The target is replication factor A protein 3 from an Agaricomycetes fungus, the small subunit of the complex that protects single-stranded DNA.

Target sequence: MTEHISTRVNSHRLAAYIGRTVRLVGKTLKIQGDTAIVEASDGGQVEIRLPKDPPLTGTYNEIIGNVIDGSTVKMLMCIDLGSDLDMKLVDDMVELTHDPKFHEKMFT

The site is a patch of beta strands and connecting loops, with a short helix at one edge. The binder is an antibody Fv.

Starting sequences: VH: QVQLQESGPGLVKPSETLSLTCTVSGFSVSSYAVHWVRQAPGKGLEWLGVIRYAGKTNYNTPFTSRLTISVDTSKNQFSLKLSSVTAADTAVYYCARGTAVEIDHWGQGTLVTVSS VL: EIVLTQSPDFQSVTPKEKVTITCRASQSVSGNLHWYQQKPDQSPKLLIKHKSTLESGIPSRFSGSGSGTDFTLTINSLEAEDAATYYCQQSTLFLSTFGQGTKLEIK

Co-folded model of the target and the binder:
């Protein structure tokens, strides 16, 4: 099922998932009212529309949300990943899961 | 096919307001951002601003006091208004489609000359 | 304001050669760096988005690389139709700026 929690993306892949639920790892750069800007694992920036609850609390978070457009995600929930995360490693893992050879074997 | 077409007066007097319209087709105005970019004759590209999801705007800092970008979704039209123009505002003005961050389709551009 | 400085401003090149254009940002823009081509009397055209992702329909001789503040557009084997002005664009915090441009001419 394409909407299950195993679909991970970075910023340049968002446009392919408009209207779908994804997992996006991001470093919080700025929070202003009901929005935030995060830096994804590929260094690209994404606007996050924040719900009233839960709050975006970590420095690094895995954001589960609906893709609004190629630069905007509506957050449904997040997982706090702490303050020290190797984003290059995260990005390498994201890109691997989208390799056609590995994607078919890892996600059913 | 994606199309963007700029229109408006080619000549504007100093101190007046430059007003341009961008008519679009071939894409959902709710799923894409529209940028305005200008290019003075013989010069480089200058980003003016973007209008995106839910009508949110971001303006290049020097223009925040003079620039308004808006959308009329019922007409598939985007608008640019630049107040208090001078000769330095003479340029080709482009409207262009993309995400909030990159631009994948450009209009043909329209020359606006600011002169007495 | 984030300033993008391209190098060189101007370069005369021979067909089939490898061409490298650089873009330096005044502060980190991470992966929010995009490249455009503009031929005389034409609108700009997107080549590379998000640092290194090739736009659909762009020849594979174009590639992008870099990180942080230093970025490179490479044309691996220059063709005559590649004579144009090239611009980098950053979009950090949804506030874009363009580099001043690099003009390539064919010898």
């Amino acid at each position: 099922m394409t909407e299950h929690i195993s679909t991970r993306v970075n910023s340049h892949r968002l446009a392919a998932y408009i209207g779908r639920t994804v997992r996006l790892v991001g470093k919080t750069l700025k929070i202003q009212g009901d929005t935030a800007i995060v830096e994804a694992s590929d260094g690209g920036q994404v606007e996050i529309r924040l719900p009233k609850d839960p709050p975006l609390t970590g420095t690094y978070n895995e954001i589960i949300g609906n893709v609004i457009d190629g630069s905007t995600v509506k957050m449904l929930m997040c997982i706090d990943l702490g303050s020290d995360l190797d984003m290059k490693l995260v990005d390498d893992m994201v890109e691997l899961t989208h390799d056609p050879k590995f994607h078919e074997k890892m996600f059913t | 096919q994606v199309q963007l077409q700029e229109s408006g007066p080619g000549l504007v007097k100093p101190s007046e307001t430059l007003s341009l319209t961008c008519t679009v087709s071939g894409f959902s105005v709710s799923s894409y951002a529209v940028h305005w970019v200008r290019q003075a004759p013989g010069k480089g590209l200058e980003w003016l601003g973007v209008i995106r999801y839910a009508g949110k705007t971001n303006y290049n800092t020097p223009f925040t006091s003079r620039l308004t970008i808006s959308v009329d979704t019922s007409k598939n039209q985007f608008s640019l208004k630049l107040s208090s123009v001078t000769a330095a505002d003479t340029a080709v003005y482009y409207c262009a489609r993309g995400t909030a961050v990159e631009i994948d389709h450009w209009g043909q551009g329209t020359l606006v000359t600011v002169s007495s | 304001e984030i300033v993008l400085t391209q190098s060189p401003d101007f370069q005369s090149v021979t067909p089939k050669e490898k061409v490298t254009i650089t873009c330096r940002a005044s502060q980190s823009v991470s992966g929010n760096l995009h490249w455009y081509q503009q031929k005389p009397d034409q609108s700009p055209k997107l080549l590379i988005k998000h640092k290194s992702t090739l736009e659909s329909g762009i020849p594979s001789r174009f590639s992008g690389s870099g990180s942080g503040t230093d970025f490179t557009l490479t044309i691996n084997s220059l063709e005559a139709e590649d004579a144009a002005t090239y611009y980098c664009q950053q979009s950090t915090l949804f506030l874009s700026t363009f580099g001043q441009g690099t003009k390539l001419e064919i010898k």

All structures and binding effects here are inferred by computation, not observed in experiments. Numbering runs sequentially along each chain rather than following an antibody scheme. Binder residues are marked heavy or light, and each step is compared with the parent sequence, meaning the best design so far.

## Step 1: heavy R52S, light N32V/K51Q

Combining heavy R52S with light N32V/K51Q comes out far behind in the prediction. In the parent sequence, heavy Arg52 forms a salt bridge with target Glu47, and light Asn32 hydrogen bonds to the backbone of target Gly43 and Gln45. Light Lys51 has no consistent partner.

Serine lacks the charge and valine the polar side chain for those jobs. That is a plausible cause, but the variant cannot be placed reliably on the target, and no swap can be blamed individually.

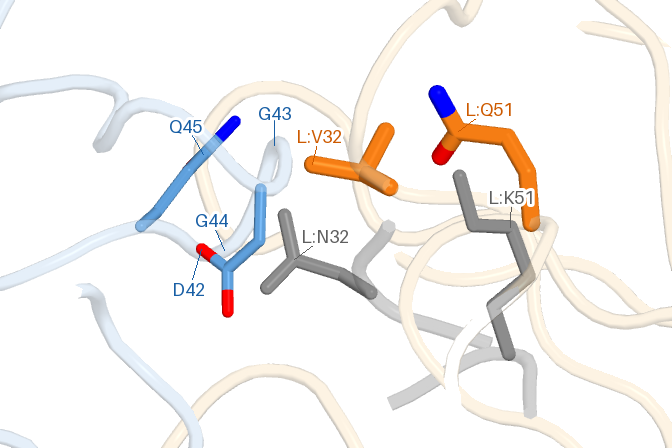
Light N32V/K51Q near target Asp42 to Gln45, with old side chains in gray, new ones in orange and target residues in blue. Only one of the repeated predictions is pictured each time, with dashes for its possible hydrogen bonds; the discussion ignores those that don't recur across predictions.

## Step 2: heavy R52G/Y53V, light S30I

Heavy R52G/Y53V with light S30I is expected to reduce affinity sharply. Besides heavy Arg52, this removes heavy Tyr53, which lies against target Arg49 and Ile68 and hydrogen bonds to the arginine. It also removes the light Ser30 hydroxyl that bonds to target Glu39. No dependable binding geometry emerges, perhaps because so much polar chemistry goes at once.

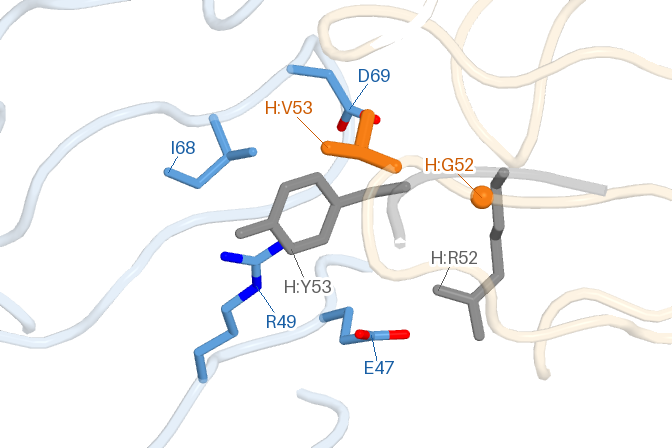
Heavy R52G/Y53V beside target Glu47, Arg49, Ile68 and Asp69.

## Step 3: light L93I

On its own, light L93I falls far behind in the prediction. Light Leu93, in CDR-L3, rests on target Ile37 while its backbone hydrogen bonds to target Gln45. With isoleucine, the arrangement of the complex becomes uncertain. Isoleucine branches closer to the backbone and may disturb the loop's fit, so even a swap between isomers can be risky.

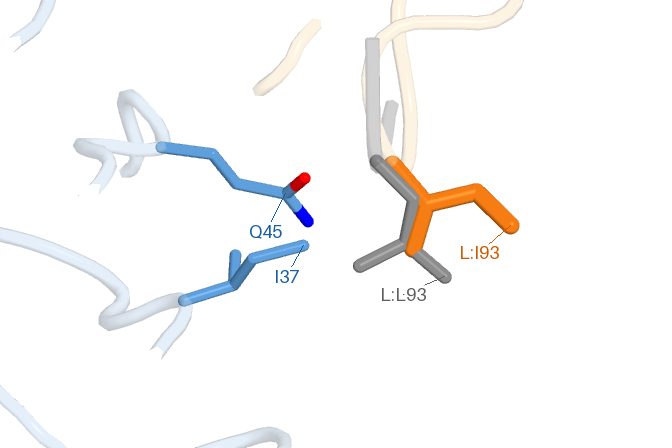
Light L93I with target Ile37 and Gln45.

## Step 4: heavy Y53L

The swap heavy Y53L is expected to reduce affinity. Leucine at this CDR-H2 position still touches target Ile68, but loses both the packing and the hydrogen bond with target Arg49. A flat ring probably covers this surface better than a shorter, branched side chain.

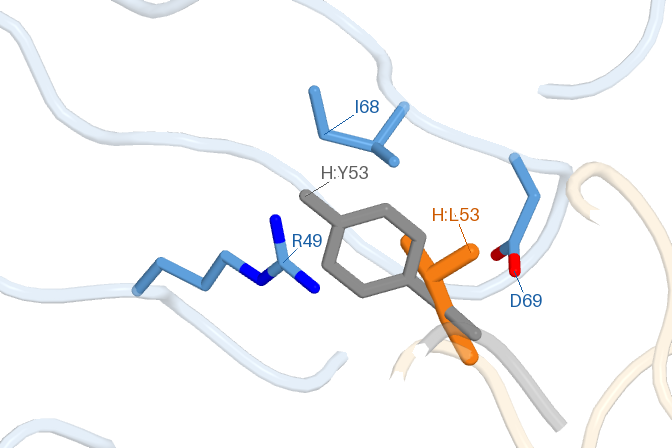
Heavy Y53L next to target Arg49, Ile68 and Asp69.

## Step 5: light G31H

With light G31H, the design comes out behind in the prediction. The CDR-L1 glycine makes a backbone-to-backbone hydrogen bond with target Gly43, whereas histidine only leans on that residue. Its bulk likely prevents the close approach the bond needs. Elsewhere, target Arg49 loses its hydrogen bond with heavy Tyr53 and ends up near the similarly charged heavy Lys56.

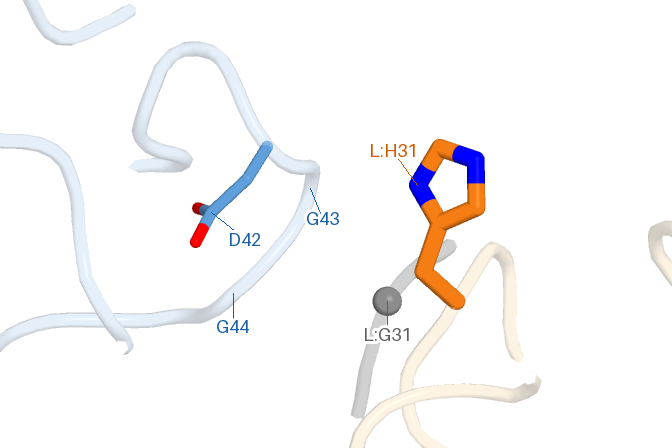
Light G31H alongside target Asp42, Gly43 and Gly44.

## Step 6: light L93Y

Light L93Y comes out ahead in the prediction and enters the parent sequence. Tyrosine keeps the contact with target Ile37 and the backbone bond to target Gln45, and adds packing against target Leu29, Lys30 and Gln45. Heavy Ser31 also comes to rest on target Ile18.

The gain plausibly comes from the ring covering more of the strand surface. Like leucine, and unlike isoleucine, tyrosine is unbranched at its first side-chain carbon.

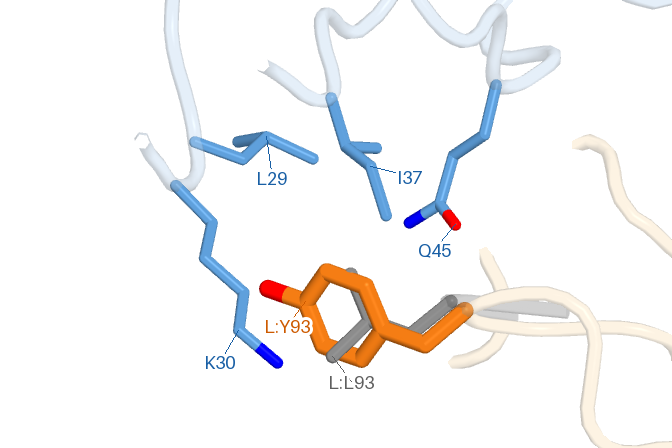
Light L93Y among target Leu29, Lys30, Ile37 and Gln45.

## Step 7: heavy Y53F

Heavy Y53F leaves predicted affinity about unchanged and is not kept. In the current parent sequence, heavy Tyr53 touches target Arg49, Ile68 and Thr72 without its earlier hydrogen bond. Phenylalanine retains only target Ile68, yet the hydroxyl seems dispensable. Leucine keeps that same contact in step 4 and falls behind, so contacts alone do not separate them, though aromatic shape might.

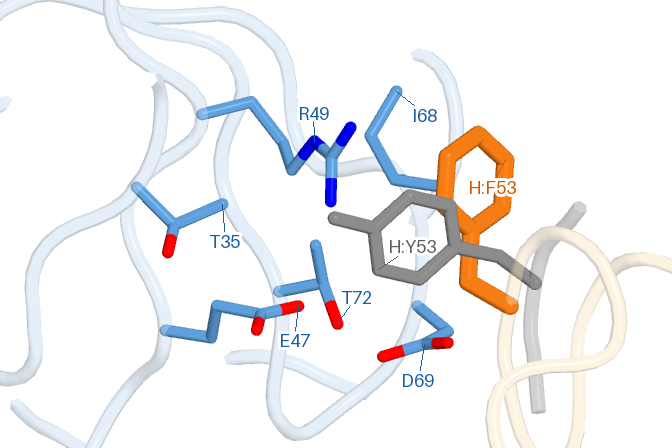
Heavy Y53F with nearby target residues, including Arg49, Ile68 and Thr72.

## Step 8: light H50T

The CDR-L2 swap light H50T is expected to enhance affinity, and it is carried forward. Histidine sits against target His12, while threonine contacts target Asp42 instead. A small polar side chain may fit more comfortably beside this acidic loop residue, although no new hydrogen bond appears to explain the gain.

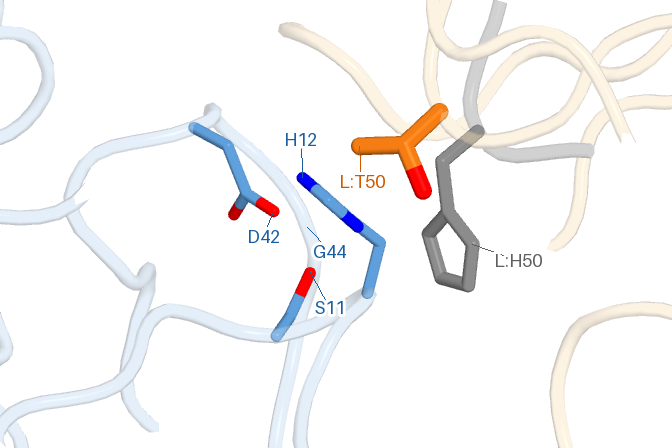
Light H50T near target Ser11, His12, Asp42 and Gly44.

## Step 9: heavy S31I/Y53L, light S30Y

The prediction puts heavy S31I/Y53L with light S30Y far behind. Heavy Ile31 touches target Ile18 just as serine does. Heavy Leu53 keeps target Ile68 but trades Arg49 for Asp69, and light Tyr30 gives up the hydrogen bond to target Glu39 for packing on target Leu29. The backbone bond from heavy Ala100 to target Ser71 also disappears.

Step 4 makes heavy Y53L a suspect, but it need not account for the whole drop.

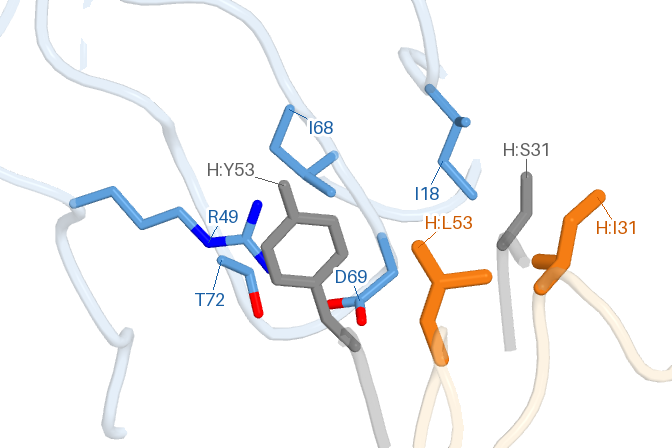
Heavy S31I/Y53L with target Ile18, Arg49, Ile68, Asp69 and Thr72.

## Step 10: light S30Y

Tried alone, light S30Y comes out roughly level in the prediction, so the parent sequence stays. Tyrosine lies against target Leu29 and Glu39, which may offset the loss of serine's hydrogen bond to that glutamate. This suggests that the trouble in step 9 lies with the heavy swaps or with the combination.

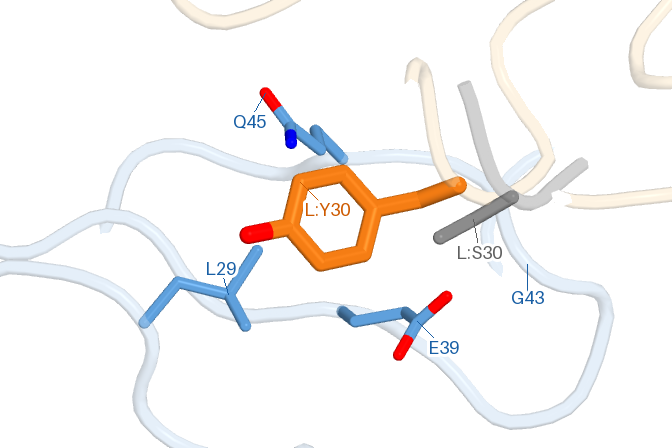
Light S30Y beside target Leu29, Glu39, Gly43 and Gln45.

## Step 11: heavy Y32G

Affinity is expected to fall with heavy Y32G. The CDR-H1 tyrosine covers target Ile18, and glycine makes no lasting contact in its place. Uncovering that hydrophobic side chain is the simplest explanation, though glycine may also loosen the binder's loop.

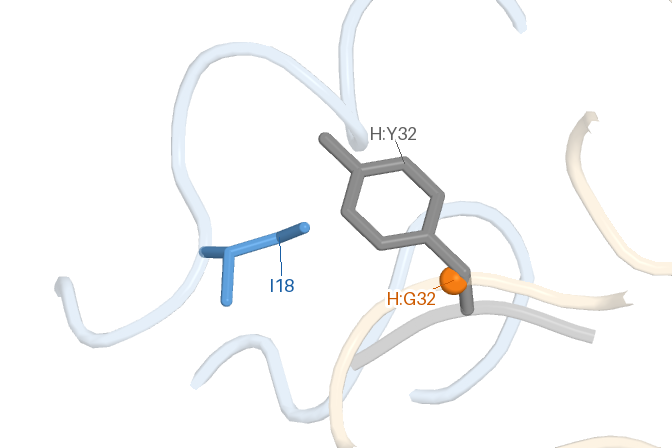
Heavy Y32G and target Ile18.

## Step 12: heavy T99S, light S30G/T53H

Together, heavy T99S and light S30G/T53H come out ahead in the prediction, and all three join the parent sequence. In CDR-H3, heavy Ser99 keeps threonine's contact with target Gly70 and adds target Ser71, which heavy Val101 now touches too. Light Gly30 loses the hydrogen bond to target Glu39 and only grazes that residue and target Gly43, while light Asn32 gains packing on target Gly44.

Light His53 hydrogen bonds to target His12, where threonine only rests against it, and the framework residue light Lys49 gains a bond to the same residue's backbone. A closer fit at both the loop and the helix could explain the result, but the credit belongs to the set.

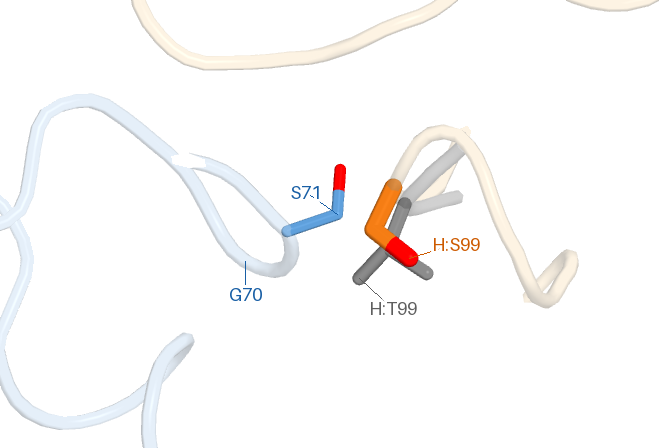
Heavy T99S next to target Gly70 and Ser71.

## Step 13: light T50H/H53T/Y93I

Light T50H/H53T/Y93I is expected to reduce affinity greatly. It replaces the threonine that touches target Asp42, the histidine bonded to target His12 and the ring spanning target Leu29, Lys30 and Ile37. The resulting complex is too uncertain to read new contacts from. Two swaps restore starting residues and the third repeats the isoleucine of step 3, so any of them could contribute.

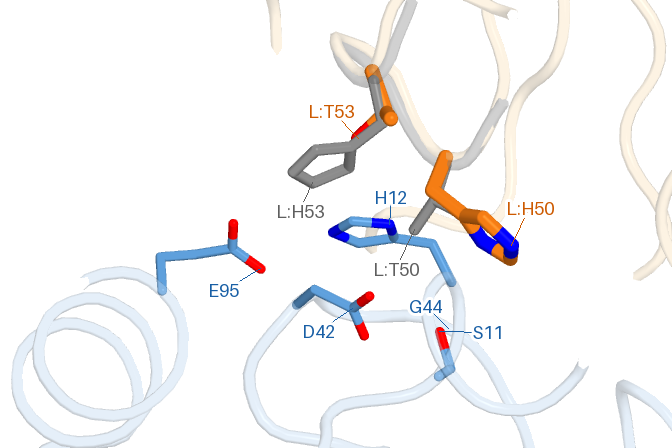
Light T50H/H53T near target Ser11, His12, Asp42, Gly44 and Glu95.

## Step 14: light K51R

Light K51R makes little difference to predicted affinity and is not adopted. Light Lys51 by now hydrogen bonds to the backbone of target Asp42, and arginine does the same. Either long, positively charged donor appears to serve.

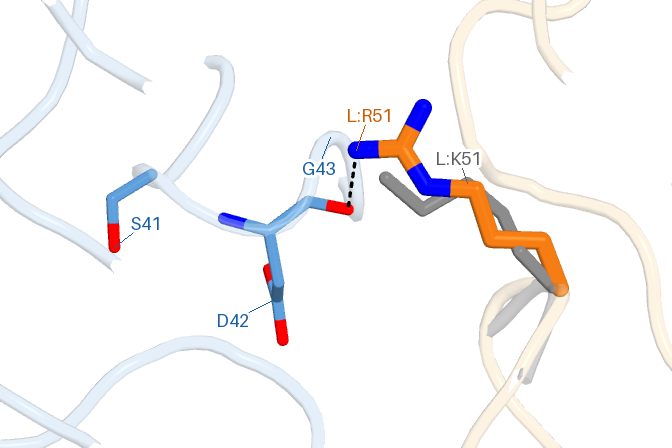
Light K51R with target Ser41, Asp42 and Gly43.

## Step 15: light H53E

The light H53E variant lands behind in the prediction. Glutamate still touches target His12 but does not hydrogen bond to it, and the bond from light Lys49 to that residue's backbone goes too. A new contact between light Phe94 and target Ser71 does not appear to compensate.

This supports a role for the hydrogen bonds around target His12. Added negative charge may also be unwelcome near target Asp42 and Glu95.

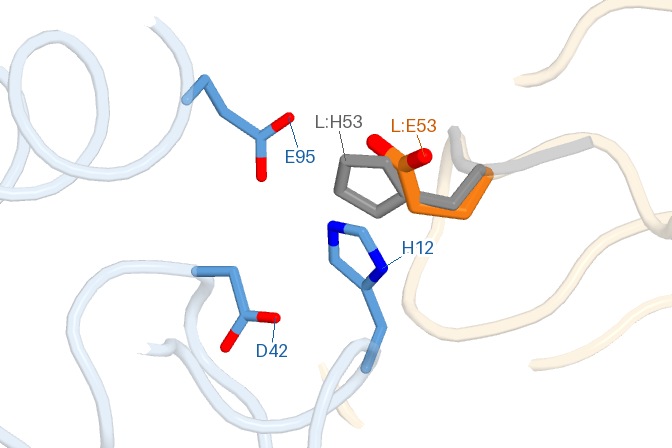
Light H53E among target His12, Asp42 and Glu95.

## Step 16: heavy Y53M

A large reduction in affinity is expected from heavy Y53M. Methionine stays against target Arg49 but loses target Ile68, which tyrosine, phenylalanine and leucine all reach. Taken together, these variants suggest that the position benefits both from covering target Ile68 and from the rigid shape of a ring.

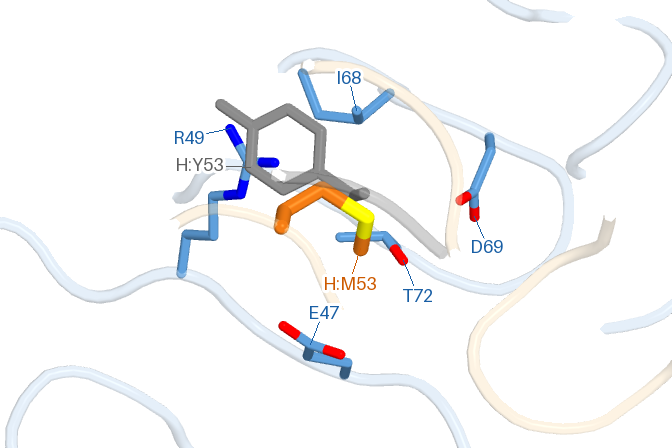
Heavy Y53M with target Glu47, Arg49, Ile68, Asp69 and Thr72.

## The resulting design

The best design is the one from step 12, carrying heavy T99S and light S30G/H50T/T53H/L93Y. It comes out far ahead of the start in the prediction, and its interface is modelled with confidence.

Final sequences: VH: QVQLQESGPGLVKPSETLSLTCTVSGFSVSSYAVHWVRQAPGKGLEWLGVIRYAGKTNYNTPFTSRLTISVDTSKNQFSLKLSSVTAADTAVYYCARGSAVEIDHWGQGTLVTVSS VL: EIVLTQSPDFQSVTPKEKVTITCRASQSVGGNLHWYQQKPDQSPKLLIKTKSHLESGIPSRFSGSGSGTDFTLTINSLEAEDAATYYCQQSTYFLSTFGQGTKLEIK

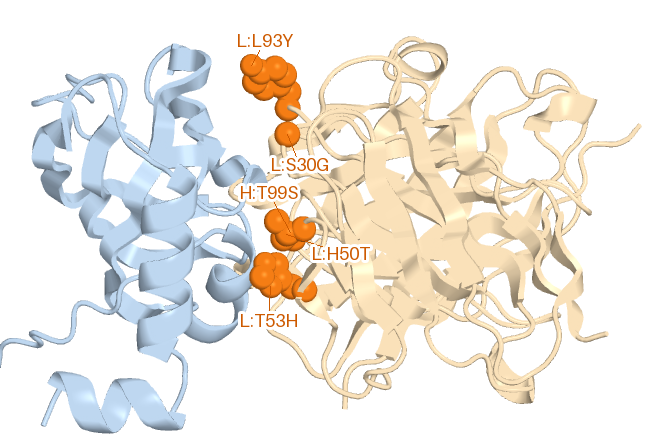
The whole final complex, with the target in pale blue, the binder in pale orange and side chains that differ from the start as orange spheres.

## What this target wants

The predictions favor aromatic rings over the target's exposed hydrophobic patches. That means tyrosine at light 93 against target Leu29, Lys30 and Ile37, tyrosine or phenylalanine at heavy 53 against target Ile68, and tyrosine at heavy 32 against target Ile18.

Along target Asp42 to Gln45, they favor close approach and backbone hydrogen bonding, with glycine at light 31, threonine at light 50 and lysine or arginine at light 51. At target His12, they prefer histidine at light 53, supported by light Lys49. Light 30 appears comparatively tolerant.

The modelled interface also uses light Asn32 and Phe94 at target Gln45, salt bridges from heavy Arg52 and Lys56 to target Glu47, and compact residues at heavy 99 to 101 against target Gly70 and Ser71. These are sensible to preserve, although none is tested by a single swap.

The predictions argue against isoleucine at light 93, leucine or methionine at heavy 53, glycine at heavy 32, a bulky residue such as histidine at light 31, and glutamate at light 53.